# Fitting a minibinder to a SnoaL-like domain

A protein surface built from strands and loops poses a mixed chemical problem: greasy side chains need covering, charged ones need partners or water, and exposed backbone needs hydrogen bonds. The target here was such a surface, on a SnoaL-like domain-containing protein from Cutaneotrichosporon, and the binder was an 88-residue miniprotein.

Target sequence: MSVPAHIQSFVDDFYAKSDARDKAAWVDCFTPDANLDLAGKVGKGSEGIGKVCDGVWEGLARRQHHVHGIYINPAVENDVVVLGSIDMDRKDGIEIRGVEWGGRMQLKDGKLADYKVWVLPPPAKSG

Starting binder: MIRVKITIFDAYGKELKVKRAELDSEGMNKDEKVQKILSFASKAFAEQAKGYFMLRGIINFKIDGKYYRINAVYVENTTFAVQVEIKQ

Folding the sequences together gives this model.
Amino acid sequence: MSVPAHIQSFVDDFYAKSDARDKAAWVDCFTPDANLDLAGKVGKGSEGIGKVCDGVWEGLARRQHHVHGIYINPAVENDVVVLGSIDMDRKDGIEIRGVEWGGRMQLKDGKLADYKVWVLPPPAKSG
Amino acid sequence: MIRVKITIFDAYGKELKVKRAELDSEGMNKDEKVQKILSFASKAFAEQAKGYFMLRGIINFKIDGKYYRINAVYVENTTFAVQVEIKQ
Repeated sequence: MSVPAHIQSFVDDFYAKSDARDKAAWVDCFTPDANLDLAGKVGKGSEGIGKVCDGVWEGLARRQHHVHGIYINPAVENDVVVLGSIDMDRKDGIEIRGVEWGGRMQLKDGKLADYKVWVLPPPAKSG
Repeated sequence: MIRVKITIFDAYGKELKVKRAELDSEGMNKDEKVQKILSFASKAFAEQAKGYFMLRGIINFKIDGKYYRINAVYVENTTFAVQVEIKQ
């Protein structure tokens, strides 16, 4: 039950492009008519996805994803759930650490046809 | 016989349910036994998923005297997925 090599490679490459904030390369990871939902920010196709990307990356100096797990749907080929966290540095100096997220990916021909991300609230702090 | 324990948590790690079963495995190889376990687990997560966007879980099972563990998620009321090995 290991992660298929093409899925592991795609996930590594996808988040590397996001961390580099390489908009053109990241948008190219999607199929031409893909659906994107980044925690309620919805885009369709290369142009729509690029606009969501612009909004999400605004004001950030650095971002880094940490993938914690890749989960494979045993009944549906190329249907994947990724869990991880993200660190971000804002241009105004605010540091954000350990924000947990999940992402559901539907791959087609080596690209994302559908990508939905949700953010988990941080664990409650003592007090 | 396959002995299986499914522990289901909410997205934040709160335990919601523990389900235990023994599943008929006559004539099955290991892959067929695992597929039967995953099918059973998928149904258990689907039954628990009402009102939850995401569930987490652990599937513990015993095949031929050996104990195994699979991590699972169930998302969007439709998607059962299992963690394949990510150990370094």

Every structure and every effect on binding described here came from computer prediction, not from measurement.

At the start, the binder's fourth and fifth strands lay against the target's Tyr71, Ile72 and Val81. Binder Phe53, Met54 and Val75 gathered around target Trp118, while binder Arg56 formed a salt bridge with target Glu100, and binder Glu76 with target Arg104 and Lys116. Each trial edited the current lead, initially this design, and was compared with it.

## Trial 1: Arg20→Glu and Asn29→Ser

With Arg20→Glu and Asn29→Ser, the design was expected to bind about as well as before. Neither position, one in the second strand and one in a loop, held a steady contact with the target before or after. The edits were dropped.

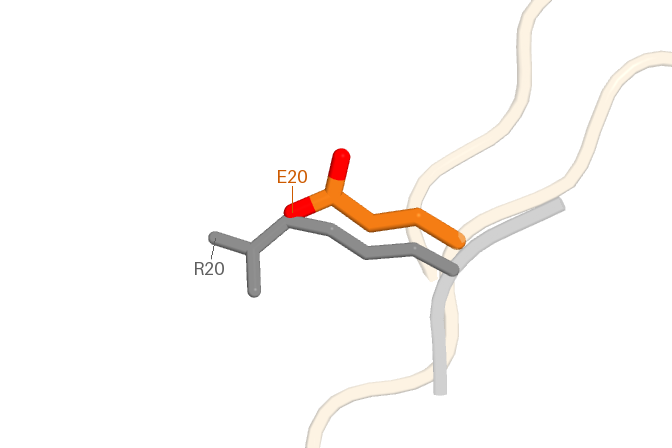
Arg20→Glu, with the old side chain in gray and the new in orange; target residues, blue in these close-ups, are too distant to appear here. Only one of the repeated predictions is pictured each time, with dashes for its possible hydrogen bonds; only those that persist from model to model count as bonds in the text.

## Trial 2: Met54→Tyr

Met54→Tyr gave what was expected to be a weaker binder. The loop methionine had rested against the target's Leu83 and Trp118. Tyrosine kept Trp118 but exchanged Leu83 for Leu120, and binder Arg56 lost its salt bridge. New contacts with target Pro122 did not compensate. A flexible chain may fit this hydrophobic patch better than a rigid ring, and Met54 stayed.

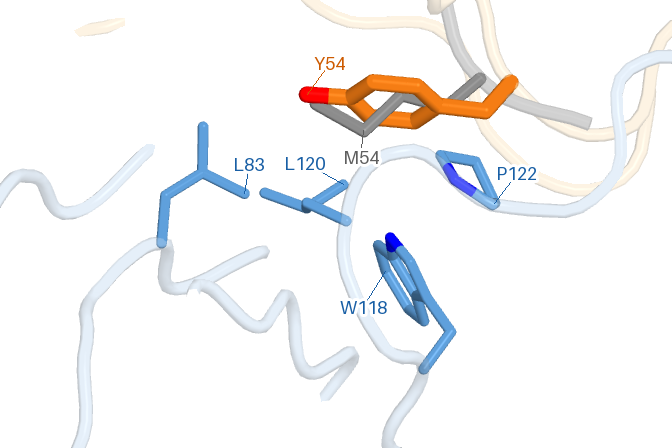
Met54→Tyr beside target Leu83, Trp118, Leu120 and Pro122.

## Trial 3: Val82→Gly

Val82→Gly was expected to make a stronger binder, and it became the current lead. In the fifth strand, valine had touched target Met1 and shared a backbone hydrogen bond with target Ile72. Glycine only grazed the target, and binder Thr79 lost its hold on target Arg104. However, binder Phe80 gained the target's Tyr71, Ile72 and Asn73. Removing a side chain may have let the strand settle differently, to the benefit of that aromatic neighbor.

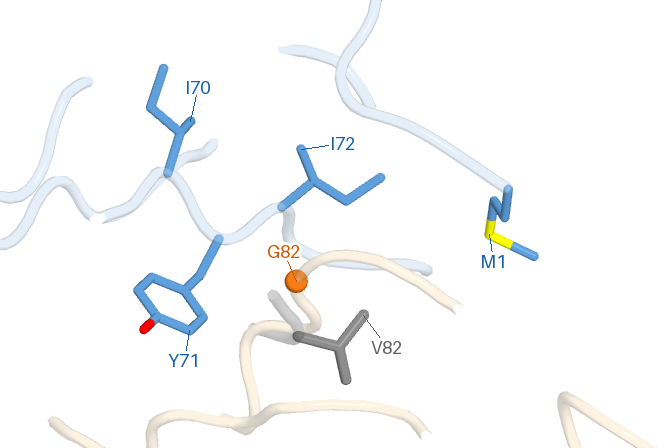
Val82→Gly near target Met1, Ile70, Tyr71 and Ile72.

## Trial 4: Val73→Tyr and Val75→Ile

Together, Val73→Tyr and Val75→Ile were expected to yield a much weaker binder. In the fourth strand, Val73 had sat against target Tyr71 and Leu83. Tyrosine added target Val81 and Trp118, hydrogen bonding to the latter, while Ile75 kept valine's contact with Trp118. Binder Val84 lost target Met1. The extra bulk may have crowded the interface despite the added contacts, and both valines were retained.

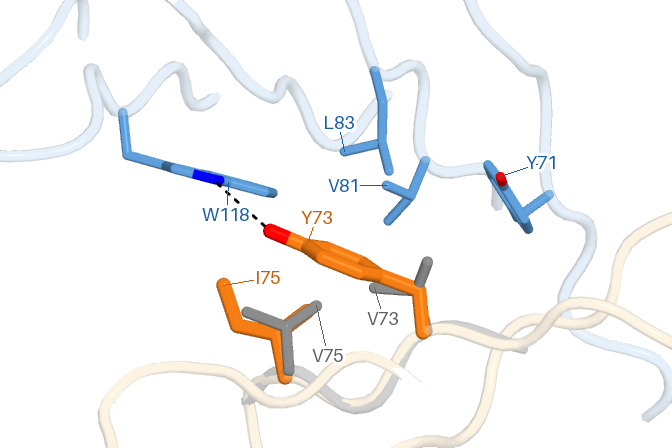
Val73→Tyr and Val75→Ile against target Tyr71, Val81, Leu83 and Trp118.

## Trial 5: Ala72→Tyr

A weaker binder was expected from Ala72→Tyr, which was not kept. Old and new side chains at this fourth-strand position only brushed target Tyr71, so the contacts offered no explanation.

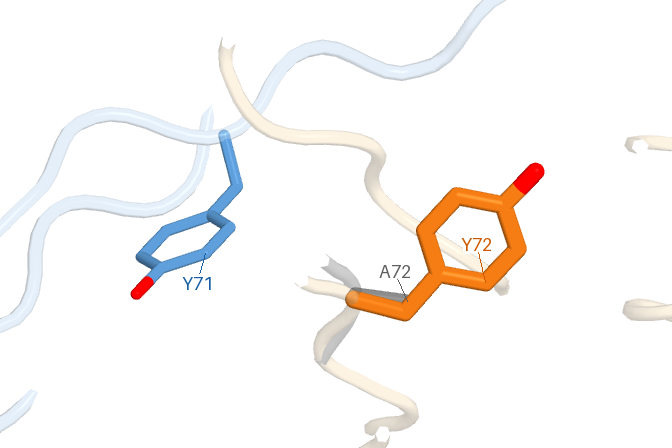
Ala72→Tyr near target Tyr71.

## Trial 6: Val73→Trp and Glu76→Asn

The design carrying Val73→Trp and Glu76→Asn was expected to be a far weaker binder. Tryptophan reached the same target residues as valine, Tyr71 and Leu83. Neutral asparagine could not keep the loop glutamate's salt bridges to target Arg104 and Lys116, and binder Arg56 lost its bridge too. Lost charge pairing, added bulk or both could have been responsible. Neither edit was kept.

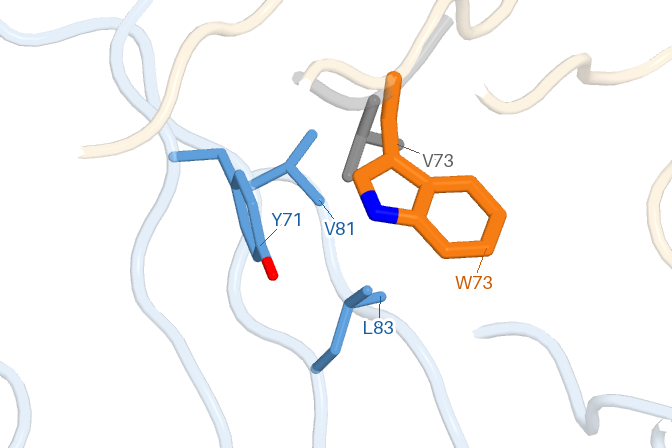
Val73→Trp beside target Tyr71, Val81 and Leu83.

## Trial 7: Arg56→Phe and Glu76→Asp

Arg56→Phe with Glu76→Asp left predicted binding about the same. In the third strand, phenylalanine traded the salt bridge to target Glu100 for contact with target Leu83. The shorter aspartate still paired with target Arg104, but not Lys116. The two lost bridges thus seemed dispensable in this combination, though the current lead stood.

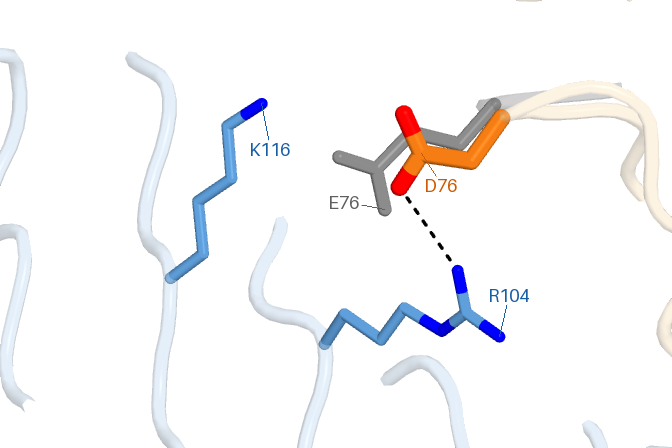
Glu76→Asp with target Arg104 and Lys116.

## Trial 8: Leu38→Tyr and Thr79→Ser

Leu38→Tyr and Thr79→Ser were expected to produce a weaker binder. The tyrosine, in the helix, added target Asn73 to leucine's contact with Pro74. Serine hydrogen bonded to target Asp79 and Arg104, where threonine had made only glancing contacts nearby. But the binder shifted, losing its salt bridges to target Glu100 and Arg104 and the contact between its Phe80 and target Tyr71. The new bonds apparently did not repay those losses, and the pair was discarded.

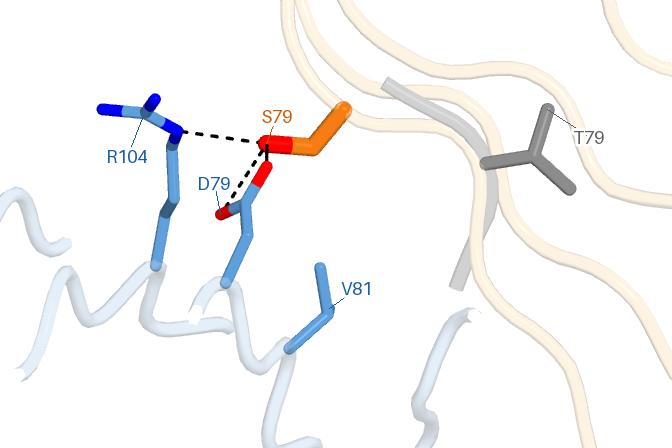
Thr79→Ser near target Asp79, Val81 and Arg104, with the old binder laid onto the new pose.

## Trial 9: Val34→Ile, Gln35→Ile, Met54→Tyr and Ala72→Pro

Combining Val34→Ile, Gln35→Ile, Met54→Tyr and Ala72→Pro was expected to give a much weaker binder. The two helix positions had little or no contact either way. Tyr54 kept only target Leu120, giving up methionine's Leu83 and Trp118. Proline, which lacks a backbone NH, may also have disturbed the fourth strand. No single edit could be blamed, and none was kept.

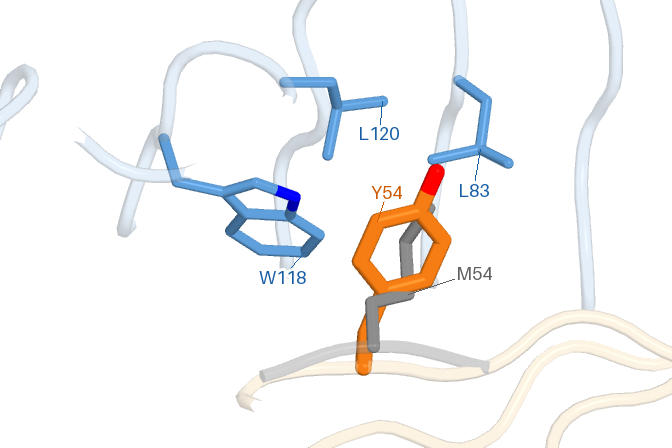
Met54→Tyr near target Leu83, Trp118 and Leu120.

## Trial 10: Ala11→Asn, Phe53→Thr, Ala72→Gly and Phe80→Leu

A far weaker binder was also expected from Ala11→Asn, Phe53→Thr, Ala72→Gly and Phe80→Leu. Positions 11 and 72 kept their contacts. Thr53 retained target Trp118 but lost Leu120, and Leu80 retained most of phenylalanine's partners but lost target Arg104. Removing two rings plausibly left hydrophobic surface less well covered, though glycine could also have loosened its strand. The set was dropped.

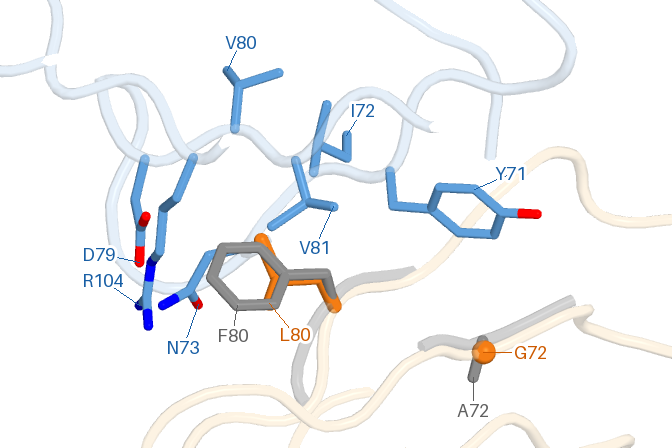
Phe80→Leu and Ala72→Gly with target residues including Tyr71, Ile72, Val81 and Arg104.

## Trial 11: Arg3→Lys and Arg20→Glu

With Arg3→Lys and Arg20→Glu, the design was expected to be a stronger binder and became the current lead. Neither strand position had a steady target contact before or after, so the interface did not explain the gain. Glu20 had appeared without benefit in trial 1, but in a different background, leaving the credit unassigned.

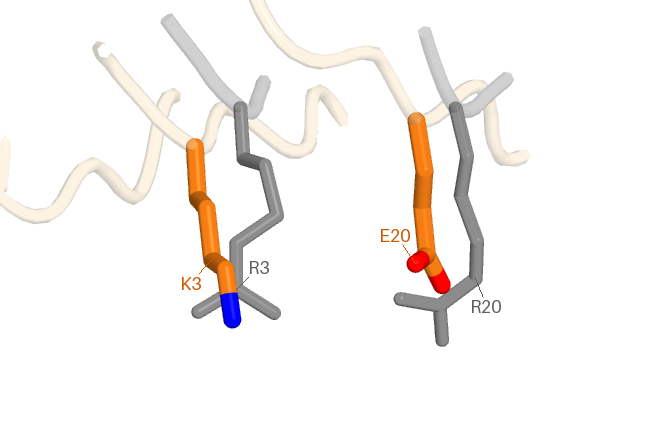
Arg3→Lys and Arg20→Glu, with no target residue close enough to draw.

## Trial 12: Tyr12→Trp, Ala72→Gln, Ala81→Gly and Val84→Ile

Tyr12→Trp, Ala72→Gln, Ala81→Gly and Val84→Ile made a design expected to be a much weaker binder, and it was set aside. Previously, the binder's Tyr12 had hydrogen bonded to the backbone of target Pro121, while its Ala81 and Val84 made backbone bonds with target Ile72 and Met1. The edited binder could not be placed reliably, so which of these interactions suffered was unknown.

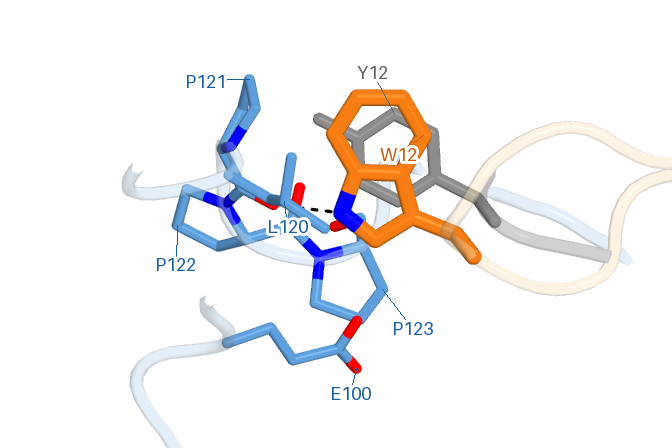
Tyr12→Trp with target Glu100 and the Leu120 to Pro123 loop.

## Trial 13: Thr79→Ile and Gly82→Val

Little change in binding was expected from Thr79→Ile and Gly82→Val. Two light contacts in the fifth strand became firmer, with Ile79 against target Pro74 and Val82 against target Tyr71. Binder Gln83 gained a backbone bond to target Met1 but lost Ser2. These exchanges brought no clear advantage, and the current lead remained.

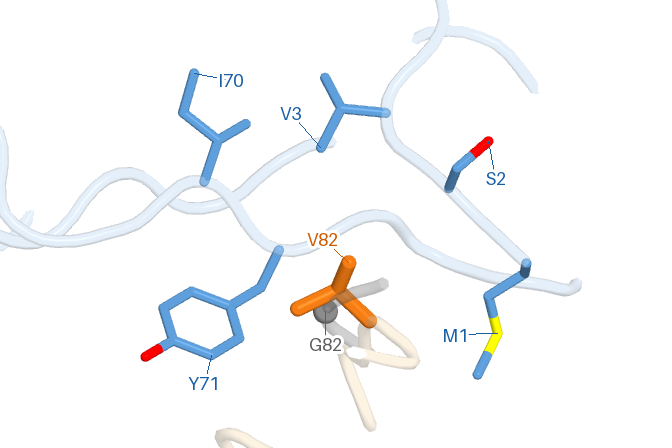
Gly82→Val near target Met1, Ser2, Val3, Ile70 and Tyr71.

## Trial 14: Gly82→Val

Alone, Gly82→Val was expected to give a far weaker binder and was not kept. The pose shifted, valine resumed its original backbone bond with target Ile72, and binder Phe80 lost target Tyr71 and Ile72, undoing much of trial 3. Since trial 13 differed only by Ile79, that isoleucine apparently let the strand accommodate valine without displacing Phe80.

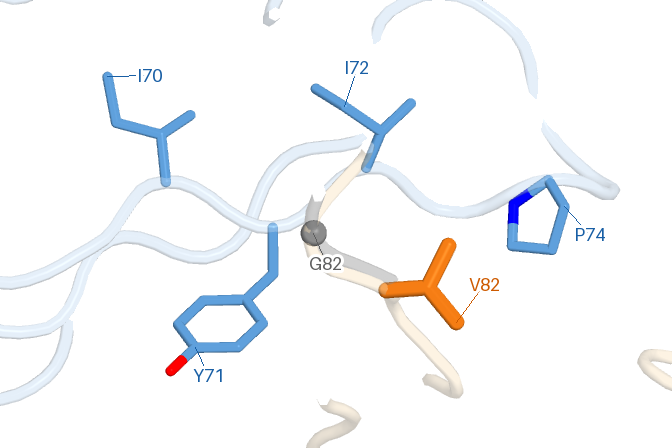
Gly82→Val beside target Ile70, Tyr71, Ile72 and Pro74.

## Trial 15: Ser42→Asp, Tyr67→Asn, Thr79→Ile and Gly82→Val

Ser42→Asp, Tyr67→Asn, Thr79→Ile and Gly82→Val together were expected to make a stronger binder, which became the current lead. Val82 again met target Tyr71, Ile79 only skimmed the target, and binder Gln83 gave up target Ser2 for hydrogen bonds and packing with Met1. Only Asp42 in the helix and Asn67 in the fourth strand distinguished this design from trial 13. Neither had a steady target contact, so any help from them was presumably indirect.

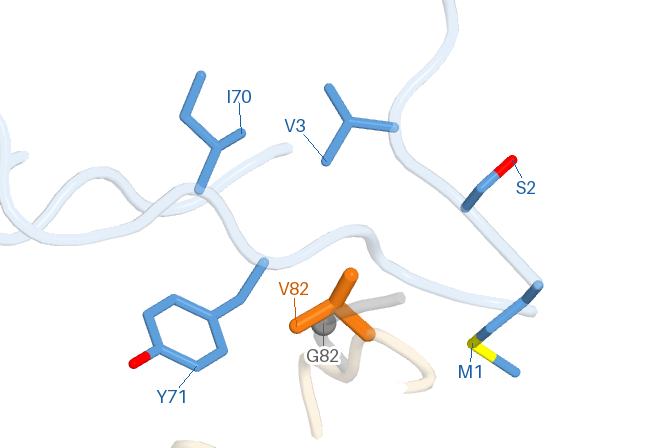
Gly82→Val with target Met1, Ser2, Val3, Ile70 and Tyr71.

## Trial 16: Ala11→Lys and Ile79→Met

After Ala11→Lys and Ile79→Met, the binder was expected to be neither stronger nor weaker. Lysine lay against target Leu120 as alanine had, methionine remained at the fringe near target Pro74, and binder Tyr12 gained target Pro122. Both positions seemed to have room for longer chains, but the edits were not carried forward.

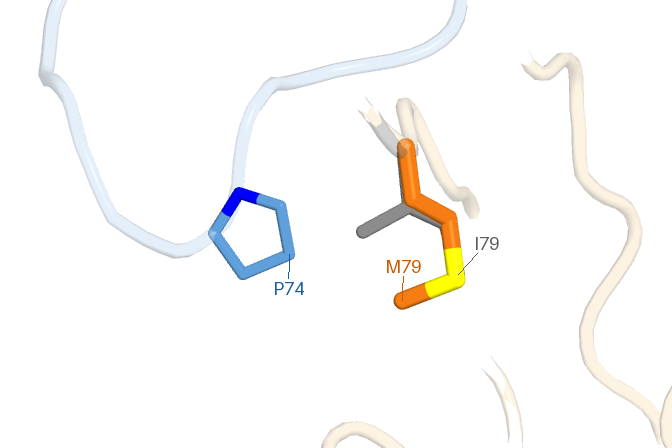
Ile79→Met near target Pro74.

## Trial 17: Ala72→Gln

Ala72→Gln was expected to leave a much weaker binder and was dropped. Glutamine, like alanine, only grazed target Tyr71, but binder Leu38 lost target Pro74. Position 72 may matter to how the binder's own strand and helix fit together, an inference compatible with the poor showing of every replacement tried there.

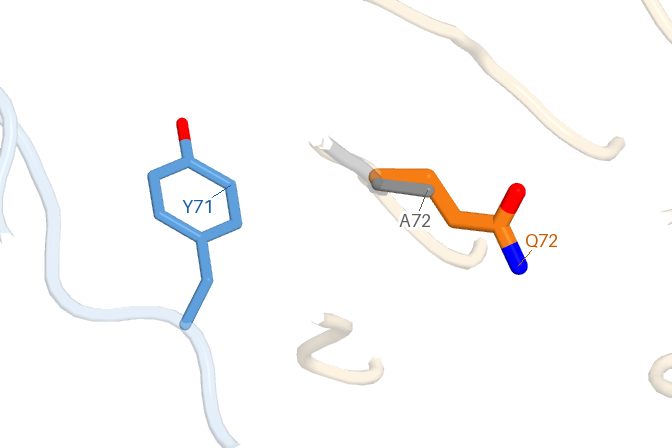
Ala72→Gln near target Tyr71.

## What this target wants from a binder

The best design came from trial 15. It had a confidently modelled interface and was expected to be a far stronger binder than the start. It carried Arg3→Lys, Arg20→Glu, Ser42→Asp, Tyr67→Asn and Thr79→Ile, with position 82 back at valine.

Final binder: MIKVKITIFDAYGKELKVKEAELDSEGMNKDEKVQKILSFADKAFAEQAKGYFMLRGIINFKIDGKNYRINAVYVENTIFAVQVEIKQ

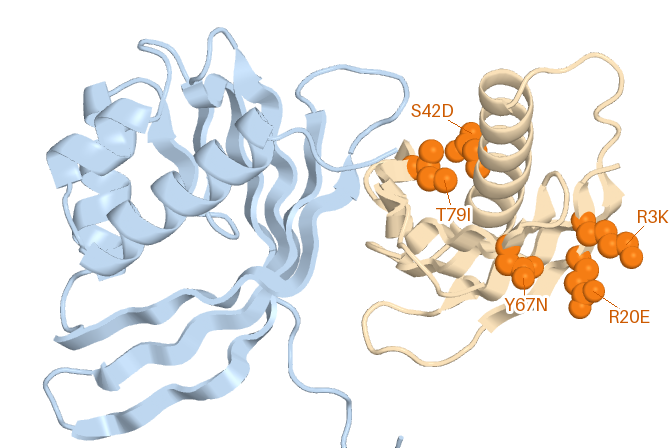
The final complex, with the target in pale blue, the binder in pale orange and side chains that differ from the start as orange spheres.

The predictions favored a fifth strand that made backbone bonds from binder Ala81 to target Ile72 and from binder Gln83 to target Met1, with aromatic Phe80 spanning the target's Tyr71, Ile72, Val81 and Arg104. Position 82 suited glycine when Thr79 was present, and accepted valine alongside isoleucine or methionine at 79.

Over the target's Leu83, Trp118 and Leu120, the favored designs kept flexible Met54, aromatic Phe53 and compact valines at 73 and 75. Binder Tyr12 and Leu38 covered target Pro121 and Pro74 at the margins. An acid at binder position 76 suited target Arg104, whereas the bridge from binder Arg56 appeared replaceable.

The predictions argued against tyrosine at binder position 54 and against replacing Ala72. Large rings at 73 and loss of the rings at 53 and 80 also fared badly, though these were tested only alongside other edits.